A methionine on one of the target's helices lies against two aromatic side chains of the starting nanobody, in a site that mixes leucines with charged and polar residues. The target is a potassium channel tetramerisation-type BTB domain-containing protein from Cyanobacteriota.

Target sequence: MSKKKPLSKIVPSQPKPPESLGFSFKYLQTQNEKFSIRDRDPNYFTAFLERLRDLSTLTAQEIKMNRSQSLRCHPIKWRETTEPNGFGIPNEKELVTIPYQFSLSTNEHGRVHGFFIEDLFYIVWLDPNHNLYQ

Starting nanobody (VHH): EVQLVESGGGLVQPGGSLTLSCAASGFTISDYWMAWYRQAPGKKRELVAGVNDTGDAFYMDSVKGRFTISRDNAKNSVYLQMNSLRAEDTAVYYCAALLIANGVKQYWGQGTLVTVSS

The two are predicted to dock like this:
């Protein structure tokens, strides 16, 4: 009779992992010629998917606080861009508190433009040629 | 060889204070975003405070005004001053280092327990 009773112990519920960043393509605009990926080669798409994979291991807060030269994640100031009126998506004023961008790599493949809602990043524009700025 | 070692945890009464320390070895923290996370039993780990390489700090809402993160690159260390402690601050506190480059480098400490209880 070797066993002691398991007892009065508080058995914690399974620990929850931190919420990692997810991505949504709900507002992705593929028909805008300024932000076209039609002519990009497979290396572009590999870089895109690899950056999304890497960011999906982090929370939105970890990404926003990081000053990585490779990532360059920062808010968009519309008045300083070639699109001063914003993304042009429905209900933008309620959906987009702060628009954001990040780079796919240090000096290659351009940037991704979108916005966060909690730990979900909505991709709106893929901008391989840096056309948001001139 | 890479280590983050936390210290300073313990038992403290509500309203009390503690200072957590995190000493890094095997790498230099200068270019890293440094942060404290905590995890209470049955809850997911959450970011408490972070400080980037130039000293800009972030705090979760529930600790703003009570906790202060700081870094000392010369000592390769990071600190969390915790004041006005509450029962809900009870958790294991982890130090972490994050660098986003061509990929993600992330290191974690083993954690130090903070218990806030009468």
């Amino acid at each position: 009779m070797s066993k002691k009773k398991p007892l009065s112990k508080i058995v914690p519920s399974q620990p929850k992992p931190p919420e990692s960043l997810g991505f949504s393509f709900k507002y992705l605009q593929t028909q805008n010629e300024k932000f076209s990926i039609r002519d990009r080669d497979p290396n572009y798409f590999t870089a895109f998917l690899e950056r999304l994979r890497d960011l999906s291991t982090l929370t939105a807060q970890e990404i926003k606080m990081n000053r990585s030269q490779s990532l360059r994640c920062h808010p968009i100031k519309w008045r300083e861009t070639t699109e001063p009126n914003g993304f042009g998506i429905p209900n933008e004023k309620e959906l987009v508190t702060i628009p954001y961008q990040f780079s796919l790599s240090t000096n290659e493949h351009g940037r991704v433009h979108g916005f966060f809602i909690e730990d979900l990043f909505y991709i709106v524009w893929l901008d391989p040629n840096h056309n948001l700025y001139q | 060889e890479v280590q983050l070692v936390e210290s300073g945890g313990g038992l403290v009464q509500p309203g009390g204070s503690l200072t957590l320390s995190c000493a890094a070895s095997g790498f230099t923290i200068s270019d890293y975003w440094m942060a404290w996370y905590r995890q209470a039993p049955g809850k997911k780990r959450e970011l408490v405070a972070g400080v980037n390489d130039t000293g800009d700090a972030f705090y979760m809402d529930s600790v703003k005004g009570r906790f202060t993160i700081s870094r000392d690159n010369a000592k390769n260390s990071v600190y969390l001053q915790m004041n006005s402690l509450r029962a809900e601050d009870t958790a294991v506190y982890y130090c972490a280092a994050l660098l986003i480059a061509n990929g993600v480098k992330q290191y974690w400490g083993q954690g130090t327990l903070v218990t806030v209880s009468s």

Numbering runs sequentially along each chain, without an antibody scheme. All structures and binding changes here are computed predictions, with no measurement behind them.

## Variant 1: T54Y

Binder T54, in CDR2, only grazes target R67. The swap to tyrosine is computed to be neutral, and the starting design remains the current lead. Y54 does rest against R67, but the added contact may be too peripheral to matter.

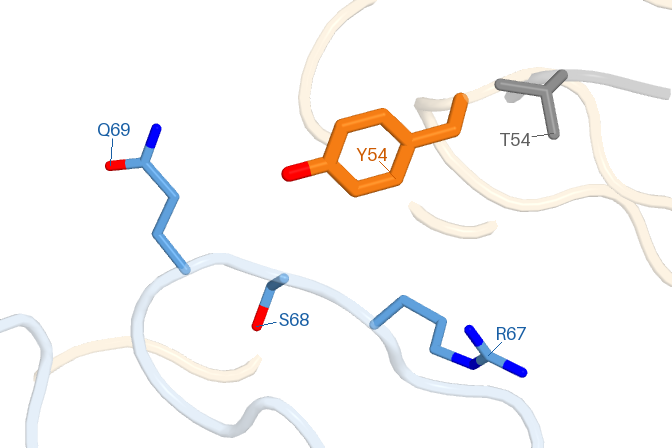
T54Y beside target R67, S68 and Q69, with the old side chain gray, the new one orange and target residues blue. Throughout, dashed lines are the polar contacts of just the one model drawn; the discussion ignores those that don't recur across predictions.

## Variant 2: I100H

Binder I100, in CDR3, sits against target L58, N66 and L71 and makes a backbone hydrogen bond with target S68. Histidine here is computed to be strongly unfavorable. No reliable complex emerges, so its contacts are unknown; a polar ring probably suits the two leucines poorly.

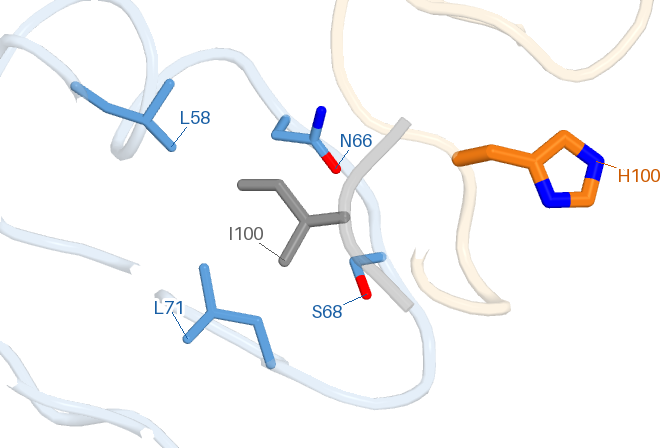
I100H laid onto the earlier pose, with target L58, N66, S68 and L71.

## Variant 3: I100T

Threonine keeps the branching of binder I100 but offers target L58 and L71 less carbon and a hydroxyl. The swap is computed to be very unfavorable. The nanobody cannot be placed with confidence, which suggests that branching alone cannot stand in for hydrophobic surface.

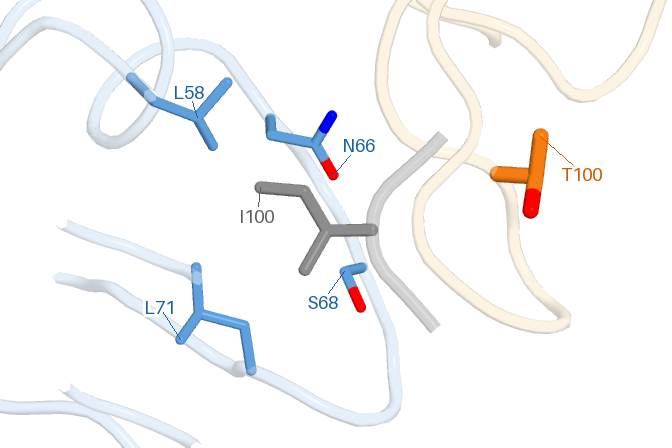
I100T overlaid on the earlier pose, near target L58, N66, S68 and L71.

## Variant 4: I100P

Proline replaces binder I100, which uses both its side chain and its backbone at the interface. This is computed to be highly unfavorable, with no dependable pose. Proline is nonpolar, but it lacks an amide hydrogen and restricts the backbone, so it may distort CDR3.

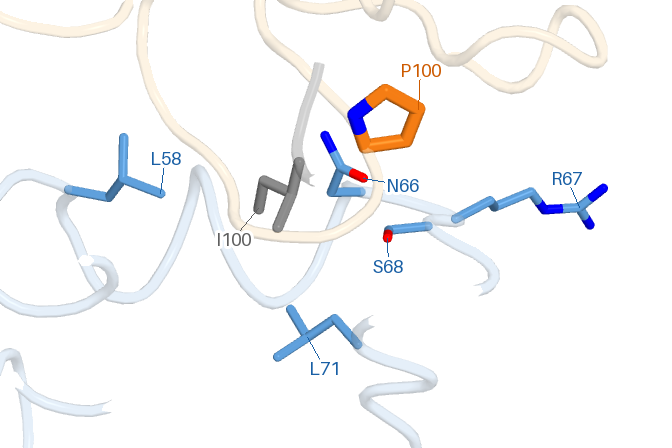
I100P placed on the earlier pose, with target L58, N66, R67, S68 and L71.

## Variant 5: L98Y

Binder L98, earlier in CDR3, leans on target L58. Tyrosine is computed to be unfavorable, leaving the starting design as the current lead. The binding geometry is uncertain, though a longer, hydroxyl-tipped ring may not fit the leucine's space.

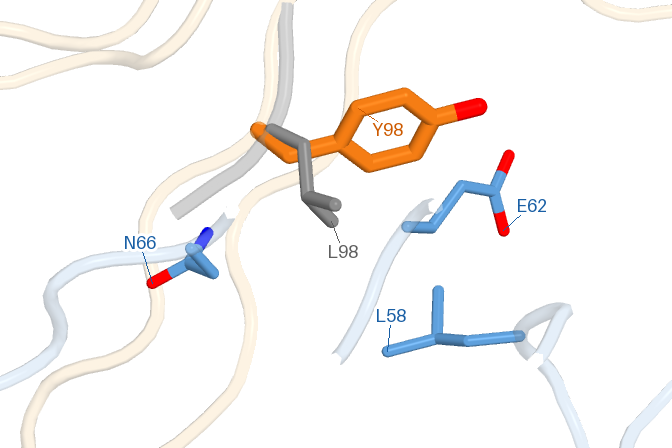
L98Y laid onto the earlier pose, beside target L58, E62 and N66.

## Variant 6: N52S+F58M+V104I

In the binder's CDR2, N52 brushes target M65 and R67, while F58 lies on target Q61 and M65. In CDR3, V104 meets target D54 and L58. Together the swaps are computed to be strongly favorable, and all three carry forward in the current lead.

Binder S52 now presses on target R67, M58 spans target M65 and R67, and I104 keeps the valine's partners. The pose moves: binder W33 trades target E62 for N66, binder L47 reaches E62, and binder D53 hydrogen bonds to the backbone of target Q69. Binder I100 gives up target N66 and S68. A flexible methionine and a small serine may let CDR2 settle around the arginine, but no single swap can be credited.

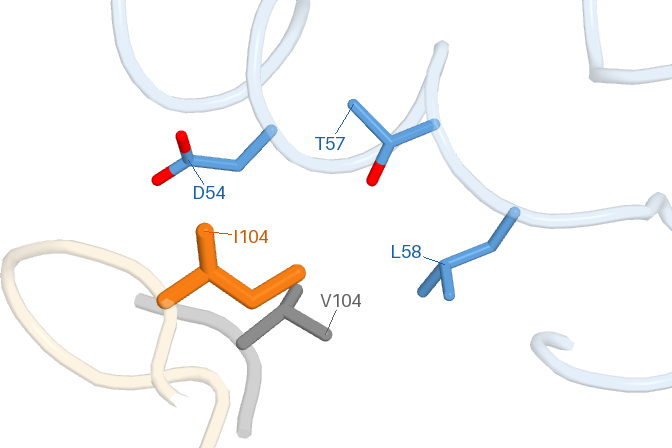
V104I with target D54, T57 and L58.

## Variant 7: W33H

Binder W33, in CDR1, covers target M65 and N66. Histidine in its place is computed to be unfavorable and is not kept. H33 holds N66 but loses M65, plausibly because the smaller ring cannot span both. CDR3 also loses contacts with target L71 and R51, while gaining a backbone hydrogen bond with target D54.

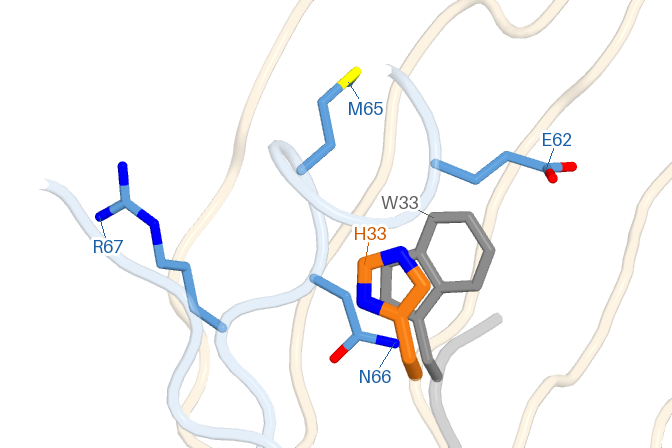
W33H with target E62, M65, N66 and R67.

## Variant 8: D56I+I100L+K105I

In the current lead, binder D56 in CDR2 skims target R67, and K105 in CDR3 has no stable partner. Binder I100 nestles among target R51, L55, L58 and L71, with a backbone hydrogen bond to S70. The combination is computed to be strongly unfavorable and yields no trustworthy pose. Altered branching at position 100 or the loss of an acid near R67 could be responsible; the effects cannot be separated.

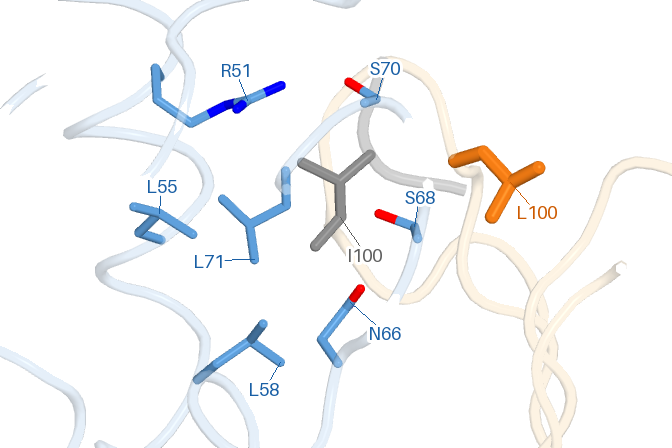
I100L among target R51, L55, L58, N66, S68, S70 and L71.

## Variant 9: G50S

Binder G50, in CDR2, makes only glancing contact with target M65. Serine is computed to be neutral, so glycine stays. S50 hydrogen bonds to the M65 backbone, and binder G103 gains a backbone bond with target D54. However, binder W33 leaves M65 and I100 leaves target L55 and L71, so lost packing may cancel the new bonds.

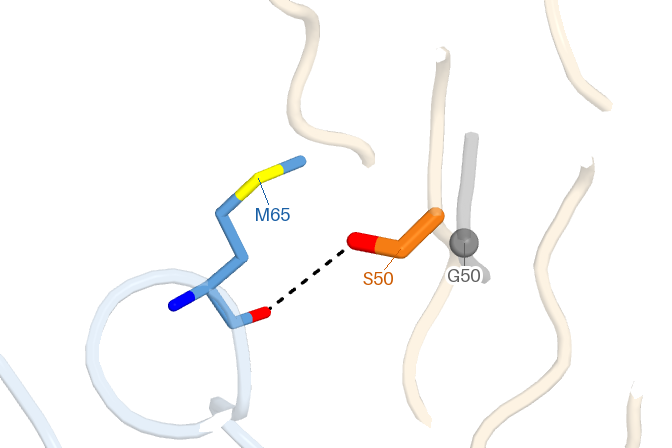
G50S next to target M65.

## Variant 10: D53N

Binder D53, in CDR2, hydrogen bonds to the backbone of target Q69. Its uncharged counterpart is computed to be unfavorable. N53 loses that bond and merely brushes target R67. Binder W33, L47 and T54 lose contacts too, although CDR3 gains some. The carboxylate is probably the better acceptor for holding CDR2 against this target loop.

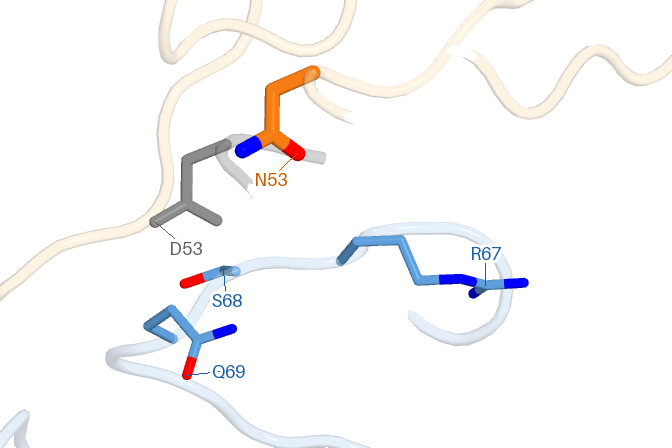
D53N beside target R67, S68 and Q69.

## Variant 11: I104H

Binder I104 rests on target D54 and L58. The swap to histidine is computed to be very unfavorable. H104 keeps D54 and hydrogen bonds to target T57 but loses L58, while binder W33 and I100 lose target M65 and L71, respectively. A polar bond seems to be poor compensation for that much hydrophobic contact.

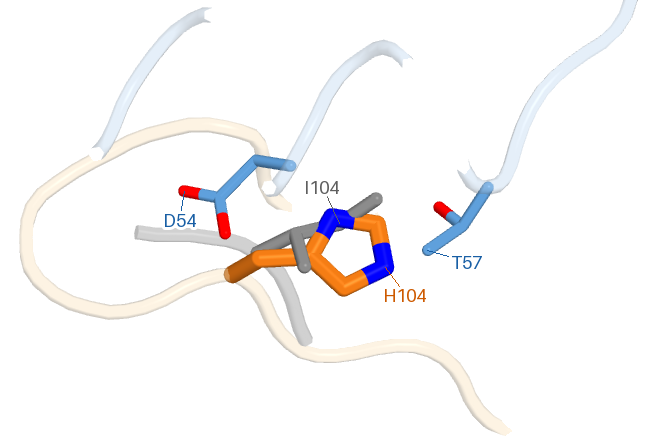
I104H with target D54 and T57, the old binder laid onto the new pose.

## Variant 12: N102D

Binder N102, in CDR3, lies just within reach of target S105 and T106. Aspartate is computed to be neither favorable nor unfavorable, and the current lead stands. D102 only grazes S105, so the new charge apparently finds little to interact with.

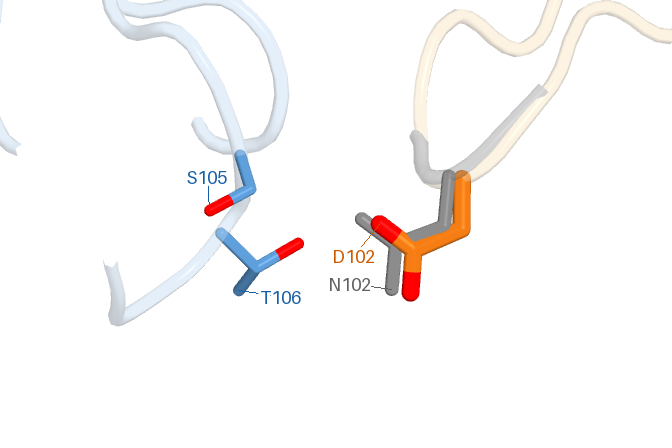
N102D near target S105 and T106.

## Variant 13: G50A+D53G+A101V

Binder G50 skims target M65, D53 bonds to the target Q69 backbone, and A101 in CDR3 makes a backbone hydrogen bond with target R51. This set is computed to be highly unfavorable.

A50 still hardly reaches M65, G53 has no lasting contact, and V101 makes backbone bonds with target R51 and S70. The nanobody shifts, gaining some contacts but losing packing against target E62, R67 and Q69. Removal of the aspartate is a plausible contributor, given D53N, though the other swaps may share the cost.

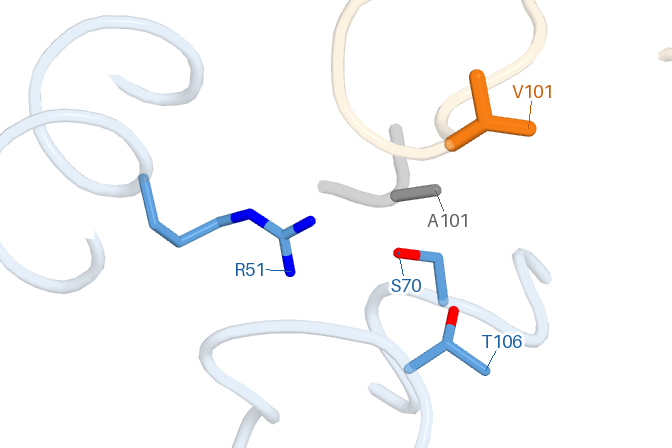
A101V with target R51, S70 and T106.

## Variant 14: W33Q+S52L+I104Q

These swaps involve every CDR: binder W33 touches target M65 and N66, S52 touches target R67, and I104 touches target D54 and L58. The result is computed to be strongly unfavorable. No credible pose is available to explain it, but the glutamines replace hydrophobic side chains at positions where histidine also fares poorly.

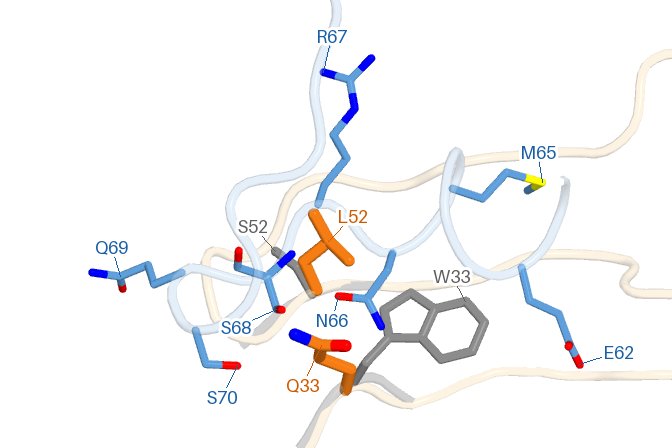
W33Q+S52L laid onto the earlier pose, with target E62 and M65 through S70.

## Variant 15: M58S+I104L+Q106L

Binder M58 lies across target M65 and R67, I104 meets target D54 and L58, and Q106 in CDR3 has no regular partner. The trio is computed to be unfavorable.

S58 keeps M65 and hydrogen bonds to R67. L104 retains both partners and adds a backbone bond with D54, while L106 stays unengaged. Binder framework residue M60 loses target Q61, but the contacts offer no clear explanation for the decline.

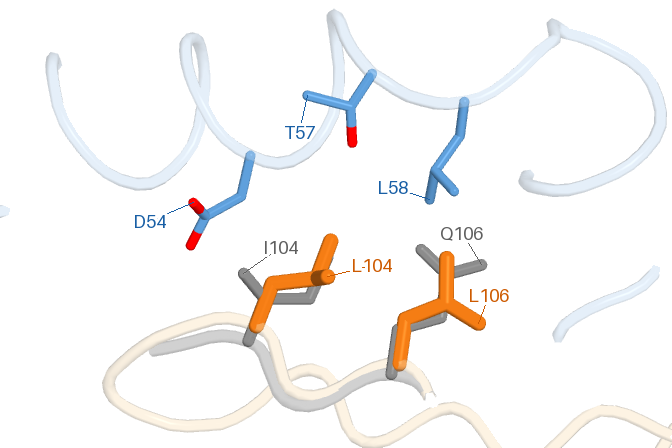
I104L+Q106L with target D54, T57 and L58, the old binder laid onto the new pose.

## Variant 16: I100F

Binder I100 occupies the patch formed by target R51, L55, L58 and L71. Phenylalanine is computed to be favorable, and this variant becomes the current lead.

F100 keeps those partners and the backbone bond with target S70, and now also lies against that serine. Binder I104 gains a backbone bond with target D54 as A101 loses its bond with R51. The larger ring probably fills the patch more fully, without the polarity of histidine.

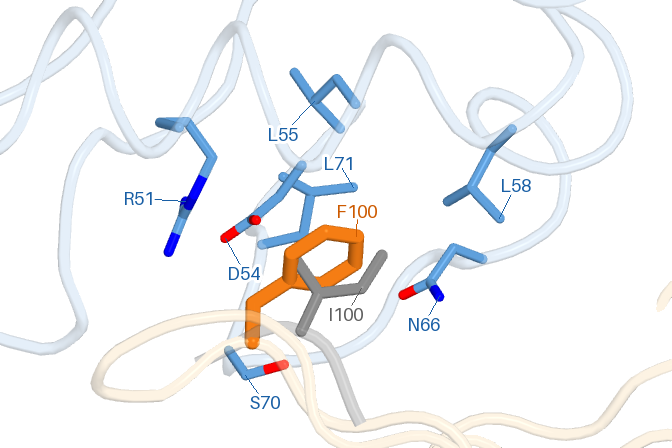
I100F among target R51, D54, L55, L58, N66, S70 and L71.

## Variant 17: F100R

Binder F100 contacts the target's leucine cluster along with R51 and S70. Arginine is computed to be strongly unfavorable, so phenylalanine stays. The complex has no reliable geometry. A positive charge among leucines and beside target R51 is likely costly, whatever bulk it supplies.

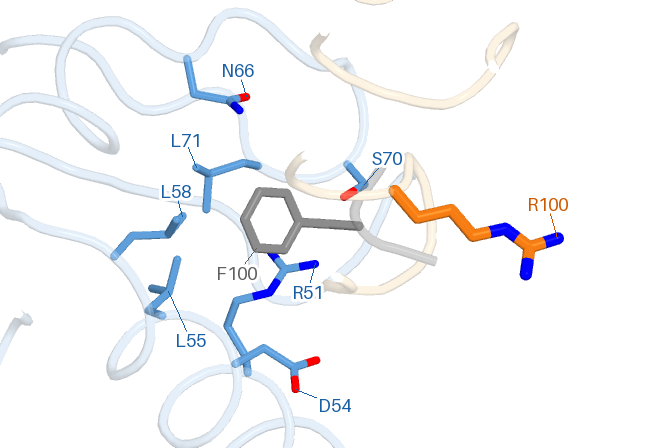
F100R overlaid on the earlier pose, with target R51, D54, L55, L58, N66, S70 and L71.

## Variant 18: M58S+L99S+I104L

Binder M58 touches target M65 and R67, L99 in CDR3 brushes target S70, and I104 both contacts and backbone bonds to target D54. The combination is computed to be about neutral and is not adopted.

S58 keeps only M65, while S99 and L104 reproduce the earlier contacts. Binder F100 gains a backbone bond with target R51, and binder M60 loses M65. M58S and I104L also appear in unfavorable variant 15, so their effect may depend on the accompanying swap or on F100.

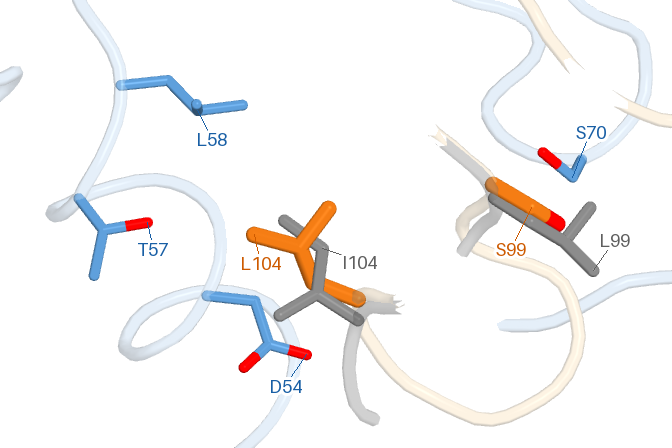
I104L+L99S with target D54, T57, L58 and S70.

## The resulting design

The best design is variant 16, carrying N52S+F58M+I100F+V104I. Relative to the start it is computed to be strongly favorable, and its interface is predicted with confidence.

Final sequence: EVQLVESGGGLVQPGGSLTLSCAASGFTISDYWMAWYRQAPGKKRELVAGVSDTGDAMYMDSVKGRFTISRDNAKNSVYLQMNSLRAEDTAVYYCAALLFANGIKQYWGQGTLVTVSS

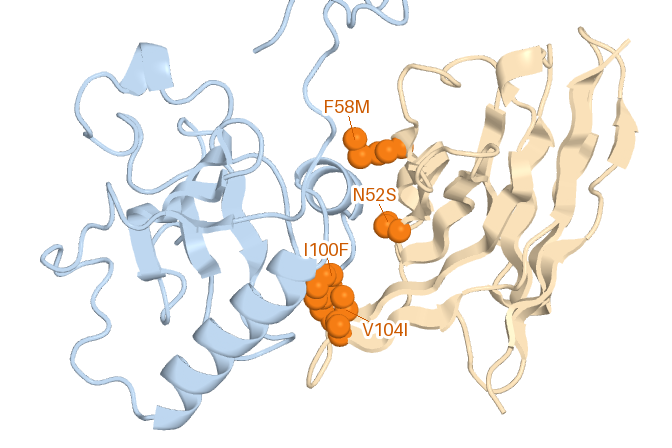
The whole final complex, with the target pale blue, the binder pale orange and side chains that differ from the start as orange spheres.

## What this target wants

The predictions favor a large, nonpolar side chain at binder position 100, facing target R51, L55, L58 and L71. Phenylalanine does best, followed by isoleucine, while histidine, threonine, proline and arginine are strongly disfavored. Nearby, leucine is preferred to tyrosine at binder 98, and an aliphatic residue suits binder 104, beside target D54.

Along the target stretch from E62 to Q69, the predictions favor binder W33 over M65 and N66, and binder D53 bonded to the Q69 backbone. Binder S52 and M58 meet target R67, although their benefit is seen only together with I104. Framework residues Y37, L47 and M60 complete the modelled interface around target Q61, E62 and M65, with no alternatives tested.

The swaps to avoid are those that trade hydrophobic packing for polarity at binder 33, 100 or 104, or remove the acid at 53. An extra hydrogen bond at binder 50, a ring at 54 or a charge at 102 brings no predicted gain in binding.